# Editing an antibody Fv against a DUF1874 domain-containing protein

Target, a DUF1874 domain-containing protein (residues unprefixed): MKYLLNSAVITTPGVYEYRLITPKQAREWYSNDVISTIGYEETASALSLLLGHPVAVNRITIKMNRGDEALVFRLVLPPGSPRIDPKDKGQIMQHVNAGHWELGLLRKIGE

Starting Fv (heavy chain H:, light chain L:, each numbered sequentially): VH: DVQLQESGPSLVKPSQTLSLTCSVTGDSITNGFWSWIRKFPGNRLEYMGYVGIDDVKYYNPSLKSRISITRDTSKNQYYLDLNSVTTEDTATYYCANTELDYWGQGTLVTVSA VL: DIVLTQSPATLSVTPGNSVSLSCRASQSVYSVLHWYQQKSHESPRLLIKYASERLSGIPSRFSGSGSGTDFTLSINSVETEDFGMYFCQQSLTFPYTFGGGTKLEIK

Predicted structure:
Amino acid sequence: MKYLLNSAVITTPGVYEYRLITPKQAREWYSNDVISTIGYEETASALSLLLGHPVAVNRITIKMNRGDEALVFRLVLPPGSPRIDPKDKGQIMQHVNAGHWELGLLRKIGE
Amino acid sequence: DVQLQESGPSLVKPSQTLSLTCSVTGDSITNGFWSWIRKFPGNRLEYMGYVGIDDVKYYNPSLKSRISITRDTSKNQYYLDLNSVTTEDTATYYCANTELDYWGQGTLVTVSA
Amino acid sequence: DIVLTQSPATLSVTPGNSVSLSCRASQSVYSVLHWYQQKSHESPRLLIKYASERLSGIPSRFSGSGSGTDFTLSINSVETEDFGMYFCQQSLTFPYTFGGGTKLEIK
Repeated sequence: MKYLLNSAVITTPGVYEYRLITPKQAREWYSNDVISTIGYEETASALSLLLGHPVAVNRITIKMNRGDEALVFRLVLPPGSPRIDPKDKGQIMQHVNAGHWELGLLRKIGE
Repeated sequence: DVQLQESGPSLVKPSQTLSLTCSVTGDSITNGFWSWIRKFPGNRLEYMGYVGIDDVKYYNPSLKSRISITRDTSKNQYYLDLNSVTTEDTATYYCANTELDYWGQGTLVTVSA
Repeated sequence: DIVLTQSPATLSVTPGNSVSLSCRASQSVYSVLHWYQQKSHESPRLLIKYASERLSGIPSRFSGSGSGTDFTLSINSVETEDFGMYFCQQSLTFPYTFGGGTKLEIK
């Protein structure tokens, strides 16, 4: 299964591979059967800009099985930045435009 | 205040290409995703596809070889081309953003000899 | 494709009474299901997003519930302006799909 995550939260033990990727690599990875776990519309909009595909809002917790992959989007704010309101699209988009984010590919490769 | 408006012919002959335009006002189409949906007689709705950021496209596999959705960001318009139409393509065609919370008024297209 | 089955196909109600409309998905859509109203000669109008989130401007008599495969749109004290078609729609995966609709009509 392929997932979209807004945090690299691992809920099951196992062996995982995680590496940073570019938006181009994320777009190449993307498929129409990906399951979103993005919890806010504002975050989903920001990720859709980077990914080049619509992102659904779906507030769920997933359990990754061996072979599952996830694209992880996270904001990486400068030191001392105030906490972001996840419902403030303007704050989120300001940081996205400033490059204050990273994309990673998380893969469960073993138990 | 995003507004969408469909335009194009209301009558198309079988085997021809159905071509529609959606004009968008109140926001730029450049950073959004823009859909076509149709409603058949009998109230069945079908999601046809979208065009979006960087001209990324999705087409419903039920229409795959016949459909093309394109955009012109300089005119703030996007388009539907459906080729080789039959009478079964008679429907009301809607443009909408891909979140489906902003819809055009719809345009009835009849495919008839 | 995810099939959405709405029941009943037609629901006759006297204004002032309450009704519930059902939407059942062929596989879990979690809460990524939305409800639309469509009156004659109008475009669909989004009422409820993500199973239970009523849009601004939608009367409080409309509410949505459910998750997974079973979803309900409830209308408390139906008003004459509420008659028309109601559709559910999932946006979990492409293609997006719609239910077949429930016609709400005056009894």

The structures and binding effects described here are all computed, and none has been measured.

## L:L92->R

Predicted binding is greatly reduced. In the starting design, this CDR-L3 leucine rests against target I35, pairing hydrophobic side chains. With arginine, the Fv cannot be placed reliably on the target. A long, charged side chain probably suits this nonpolar spot poorly.

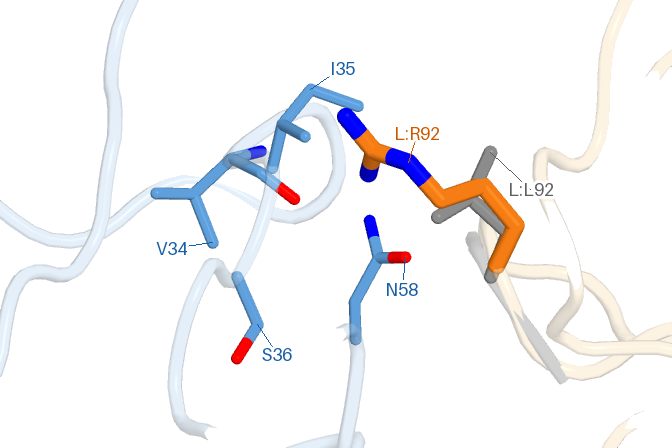
L:L92->R laid onto the earlier pose near target V34, I35, S36 and N58, with the old side chain gray, the new one orange and target residues blue. In every panel, a dashed line is a polar contact in that particular model; only those that persist from model to model count as bonds in the text.

## H:I53->L and L:S31->G

Computed binding goes down. Leucine at H:53 meets target L49 as isoleucine did, and L:G31 grazes N58 where serine had no stable partner. Nearby, H:V56 loses its contact with target H53. That loss may matter, but it cannot be assigned to either edit.

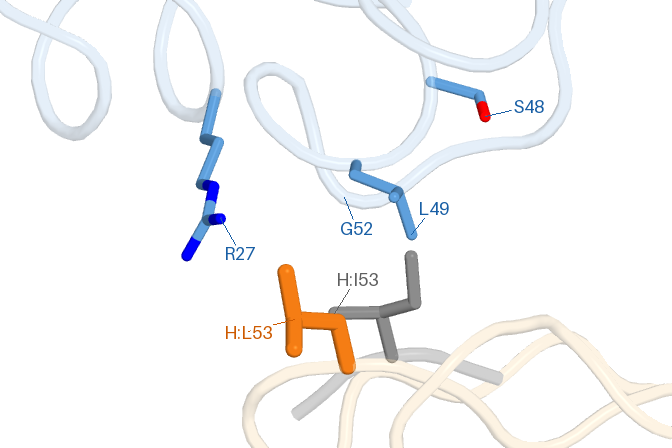
H:I53->L with target R27, S48, L49 and G52.

## H:I53->N, L:L92->I and L:Y96->N

This candidate is expected to reduce affinity. H:N53 still lies against target L49, and L:I92 reaches N58 as well as I35. However, shortening L:Y96 removes a light touch on target P54, and the Fv shifts position. A polar amide beside L49 may also be a poorer match than isoleucine.

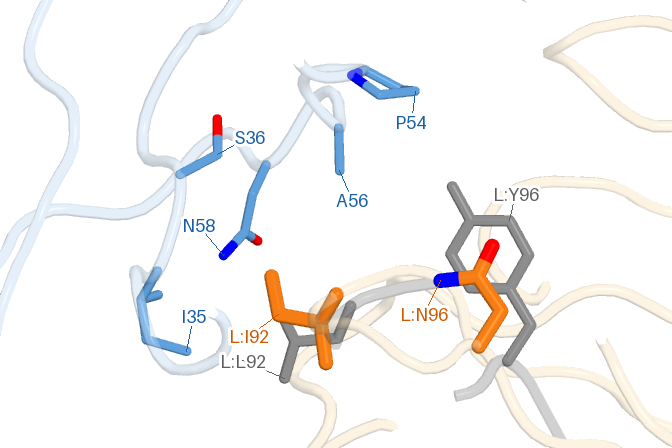
L:L92->I and L:Y96->N with target I35, S36, P54, A56 and N58.

## H:Y50->K

The edit is predicted to be highly damaging. This CDR-H2 tyrosine hydrogen-bonds to target H53 and lies against P54, whereas the lysine candidate has no dependable binding geometry. Aromatic faces pair well with proline rings, and a flexible, charged chain probably cannot supply that fit.

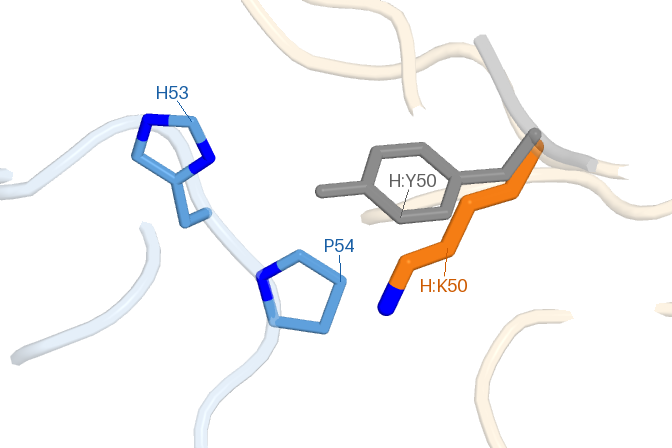
H:Y50->K laid onto the earlier pose beside target H53 and P54.

## H:F33->W, L:Y30->L and L:Y96->I

Computed binding goes down sharply, and no convincing complex emerges. H:F33 normally nestles among target S48, G52, H53 and P54, while L:Y30 covers N58 and I60 and L:Y96 brushes P54. Tryptophan may crowd its site, or the tyrosine rings may be missed; this candidate cannot separate those explanations.

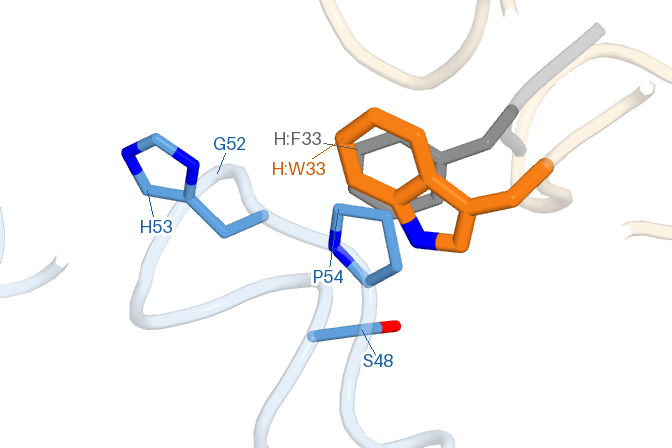
H:F33->W with target S48, G52, H53 and P54.

## H:Y50->E and L:Y30->L

Together these edits are predicted to impair binding severely, leaving the Fv's placement uncertain. They remove the ring facing target H53 and P54 and the ring facing N58 and I60. Poor results with either charge at H:50 suggest a need for tyrosine itself, although L:Y30->L may also contribute here.

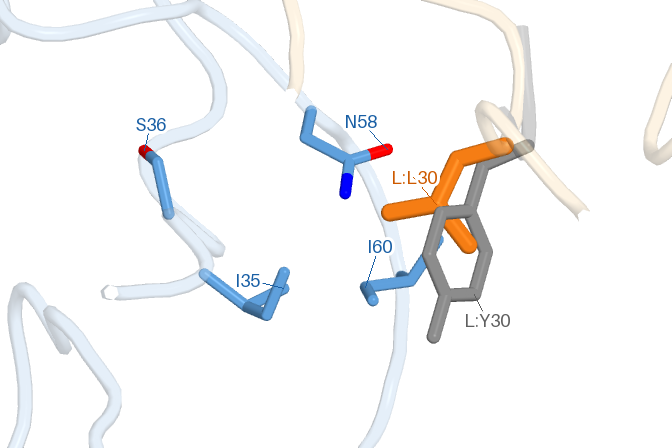
L:Y30->L laid onto the earlier pose near target I35, S36, N58 and I60.

## H:T98->L and L:F94->D

A large drop in affinity is expected. Both original residues press on target P54, from CDR-H3 and CDR-L3 respectively, and their replacements yield no trustworthy arrangement. Burying aspartate beside a nonpolar proline would be costly, though the bulkier leucine could also be responsible.

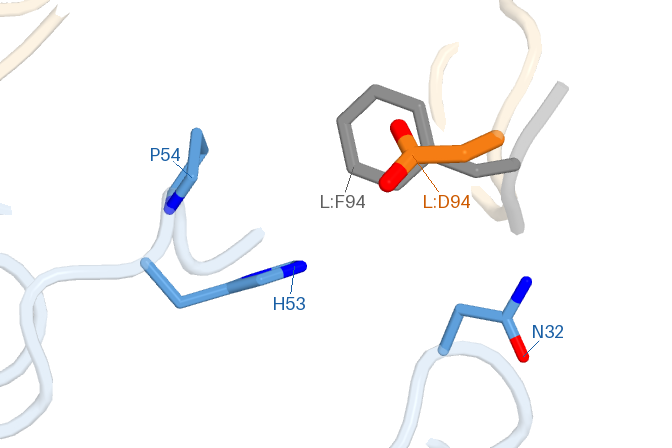
L:F94->D with target N32, H53 and P54.

## L:Y30->R

Predicted binding is much reduced. The CDR-L1 tyrosine spans target N58 and I60, and with arginine the complex is no longer well defined. Because this edit stands alone, it suggests that a broad, neutral ring suits this patch better than a positive charge.

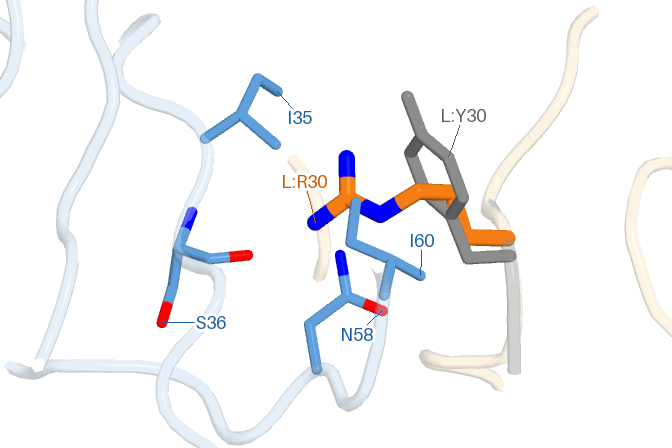
L:Y30->R laid onto the earlier pose near target I35, S36, N58 and I60.

## H:V56->I

Computed binding goes up, and this candidate replaces the start as the best design so far. Valine in CDR-H2 contacts target G52 and H53; isoleucine keeps G52 and exchanges H53 for R27. Its extra carbon plausibly reaches the nonpolar stem of that arginine, which also forms a salt bridge with H:D54.

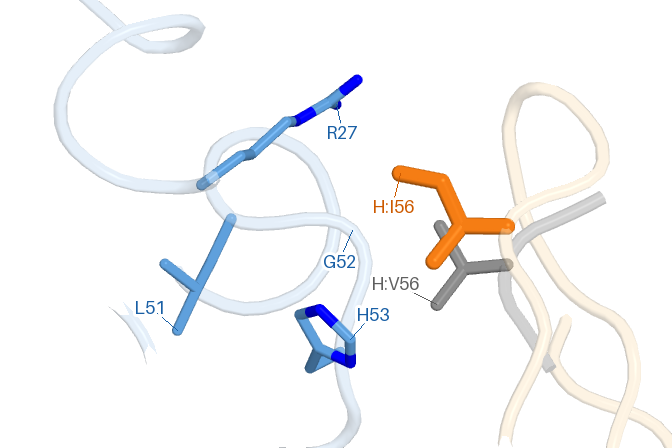
H:V56->I with target R27, L51, G52 and H53.

## H:Y50->I and L:S91->R

This pair is predicted to be very damaging, and the new contacts cannot be established. Isoleucine is hydrophobic but lacks the ring and hydroxyl that tyrosine presents to target P54 and H53. Arginine may add crowding where the small L:S91 only skims target A56.

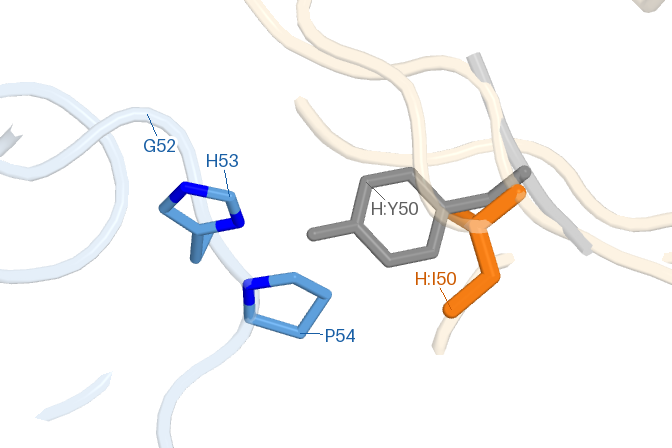
H:Y50->I laid onto the earlier pose beside target G52, H53 and P54.

## L:T93->R and L:F94->L

Predicted binding is improved, so both edits join H:I56 in the best design so far. L:R93 lies against target D33 as threonine did, with no salt bridge evident. L:L94 gives up the phenylalanine's contact with P54, but its backbone hydrogen-bonds to target N32.

Elsewhere, H:Y58 loses its packing against N32, as does L:L92 against I35. The new bond may outweigh these losses, but neither edit can take sole credit.

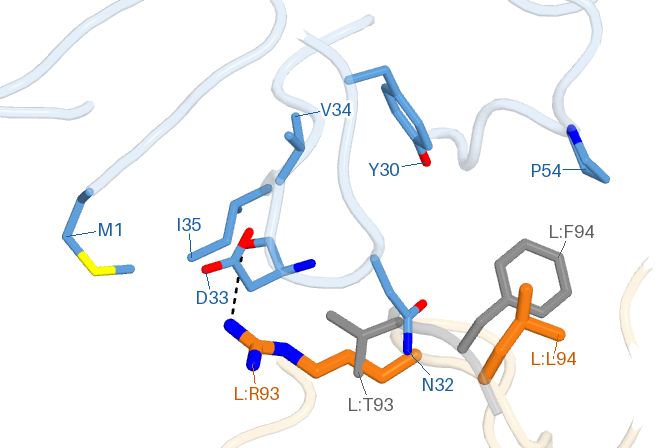
L:T93->R and L:F94->L with target residues including N32, D33, I35 and P54.

## H:I53->W and L:L92->Y

The candidate is expected to reduce affinity greatly and has no reliable bound arrangement. Beforehand, H:I53 sits against the target's helical L49, and L:L92 just reaches N58. Both replacements bring larger, rigid rings, so crowding at either site is plausible.

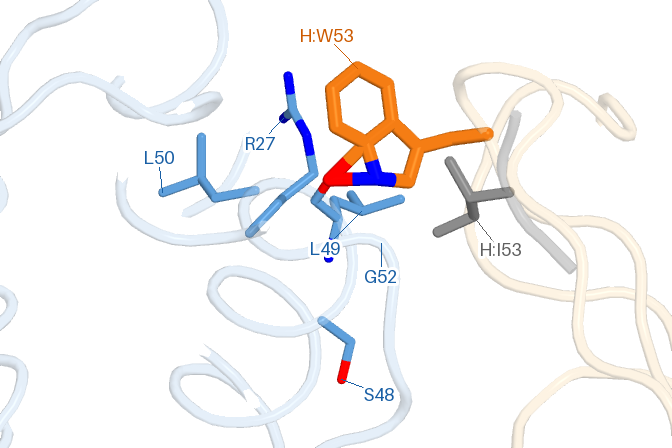
H:I53->W with target R27, S48, L49, L50 and G52.

## L:Y50->F and L:L94->V

These edits are predicted to impair binding. L:F50 lacks the hydroxyl but still meets target V57, and the shorter L:V94 keeps the backbone hydrogen bond to N32. On the other chain, H:N31 loses its contact with target L49. The contacts at the edited positions do not explain the decline.

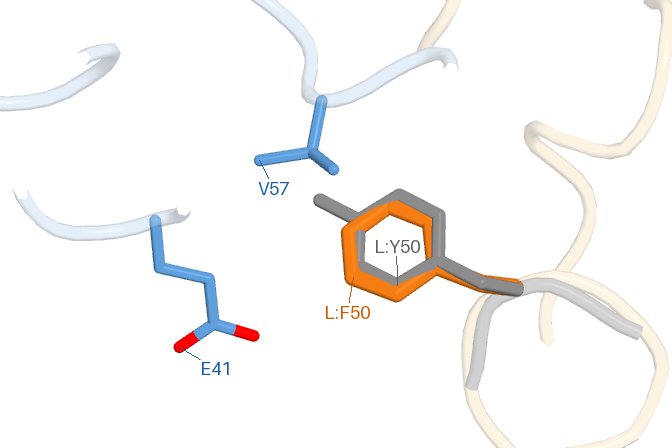
L:Y50->F with target E41 and V57.

## H:E99->Y, L:E53->T and L:L92->F

This combination is expected to enhance affinity, and all three edits enter the best design so far. In CDR-H3, a glutamate without a stable partner becomes a tyrosine that skims target A44, S45, S48 and V55. L:F92 settles against I35, where leucine had only grazed N58, and L:Y50 gains a hydrogen bond to the backbone of target V57.

In exchange, the salt bridge from L:E53 to target R59 disappears, along with the contact between H:T98 and P54. Broader aromatic coverage may more than compensate, though the individual contributions are unresolved.

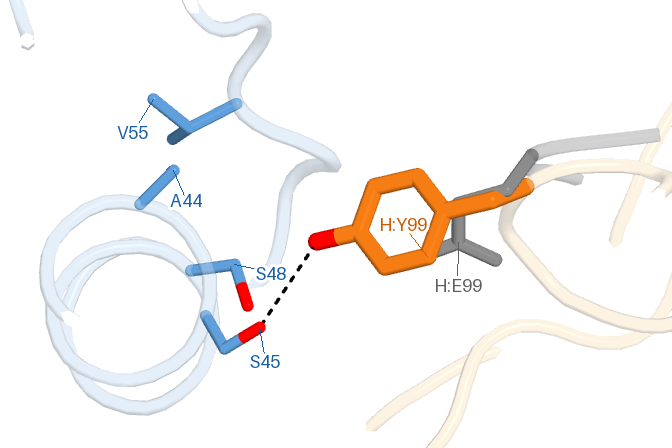
H:E99->Y with target A44, S45, S48 and V55.

## H:I56->S and H:Y99->E

Computed binding goes down. Serine hydrogen-bonds to the backbone of target G52 but surrenders isoleucine's packing against R27 and G52. The restored H:E99 again finds no steady partner, while H:T98 regains P54. These gains apparently do not repay the surface given up at the edited positions.

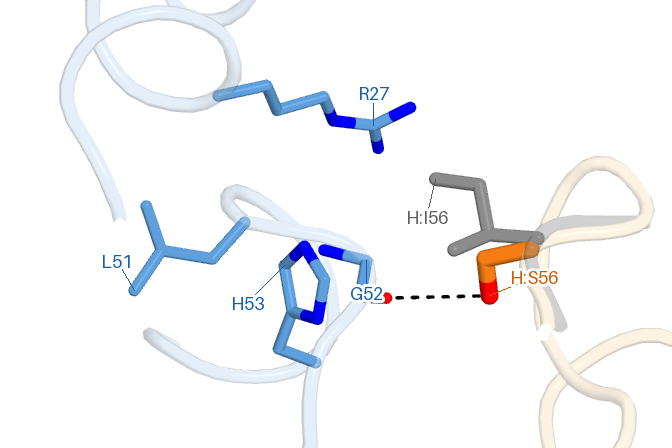
H:I56->S with target R27, L51, G52 and H53.

## H:F33->P, L:L94->G and L:Y96->K

Predicted binding is strongly reduced. H:P33 retains target G52, H53 and P54 but no longer reaches S48. L:G94 bonds to N32 through its backbone, now including a backbone-to-backbone link, and L:K96 brushes P54 as tyrosine did.

Heavy-chain contacts build up around G52 and H53, yet H:N31 and H:I53 both lose L49, and L:Y30 loses N58. A looser hold on the target helix may be the main cost.

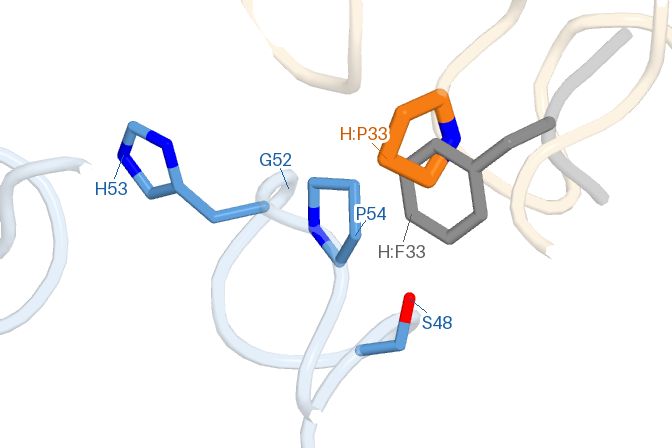
H:F33->P with target S48, G52, H53 and P54.

## H:N31->Y, L:R93->S and L:L94->Y

Computed binding falls steeply. Despite its size, H:Y31 makes less contact with target L49 than asparagine did. L:S93 loses the arginine's contact, by now with N32, and L:Y94 leans on N32 without the backbone hydrogen bond. H:T98 regains P54, which seemingly cannot offset the looser fit in CDR-H1 and CDR-L3.

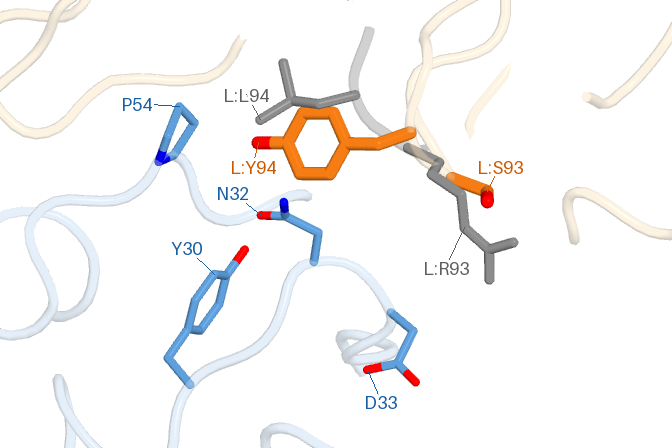
L:R93->S and L:L94->Y with target Y30, N32, D33 and P54.

## L:F92->L and L:R93->Q

The pair is predicted to be damaging. Leucine only grazes target V34, I35 and N58, whereas phenylalanine sat firmly on I35. Glutamine trades arginine's N32 contact for D33, hydrogen-bonding to its backbone. H:Y58 and L:L94 now rest against N32, but the backbone bond from L:L94 is gone. That loss or the weaker I35 contact could explain the result.

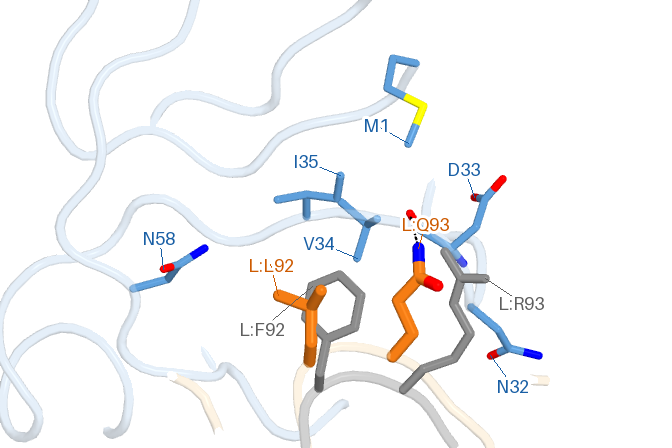
L:F92->L and L:R93->Q with target M1, N32, D33, V34, I35 and N58.

## The final design

The best design overall carries H:V56->I, H:E99->Y, L:E53->T, L:L92->F, L:T93->R and L:F94->L. Its predicted binding is greatly improved over the start, and its interface is modelled with confidence.

Final Fv: VH: DVQLQESGPSLVKPSQTLSLTCSVTGDSITNGFWSWIRKFPGNRLEYMGYVGIDDIKYYNPSLKSRISITRDTSKNQYYLDLNSVTTEDTATYYCANTYLDYWGQGTLVTVSA VL: DIVLTQSPATLSVTPGNSVSLSCRASQSVYSVLHWYQQKSHESPRLLIKYASTRLSGIPSRFSGSGSGTDFTLSINSVETEDFGMYFCQQSFRLPYTFGGGTKLEIK

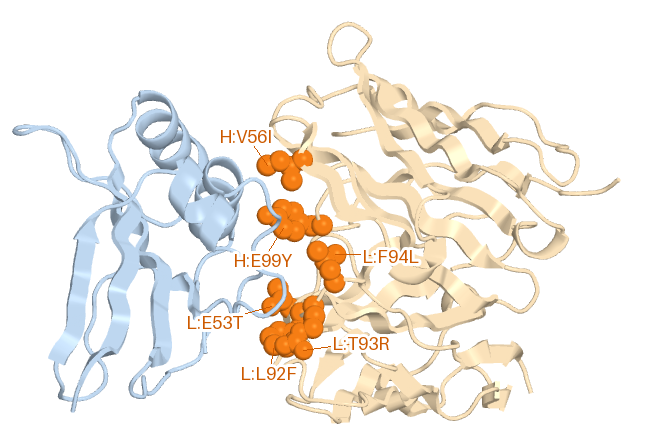
The final complex, with the target pale blue, the binder pale orange and side chains that differ from the start as orange spheres.

## What this target wants from a binder

The predictions favor aromatic side chains around the target's G52 to I60 loop: H:F33 and H:Y50 at P54, L:Y50 at V57, and L:Y30 across N58 and I60. The evidence is most direct for H:Y50 and L:Y30, where single edits sharply lower computed binding.

Around this core, they favor H:N31 and H:I53 against target L49, and isoleucine over valine at H:56 beside R27. In CDR-L3, the preferred arrangement puts phenylalanine on target I35 and L:R93 and L:L94 at N32, with a backbone hydrogen bond. These CDR-L3 choices, like those at H:31, H:53 and H:99, rest on combined edits. The salt bridges from H:D54 to R27 and L:K49 to E41 persist, although their importance is untested.

The predictions argue against charged replacements at H:50, L:30 and L:92 and, less directly, against resizing H:F33 or placing large rings beside target L49. They also disfavor gaining a hydrogen bond at the expense of close packing on R27 or the L49 helix.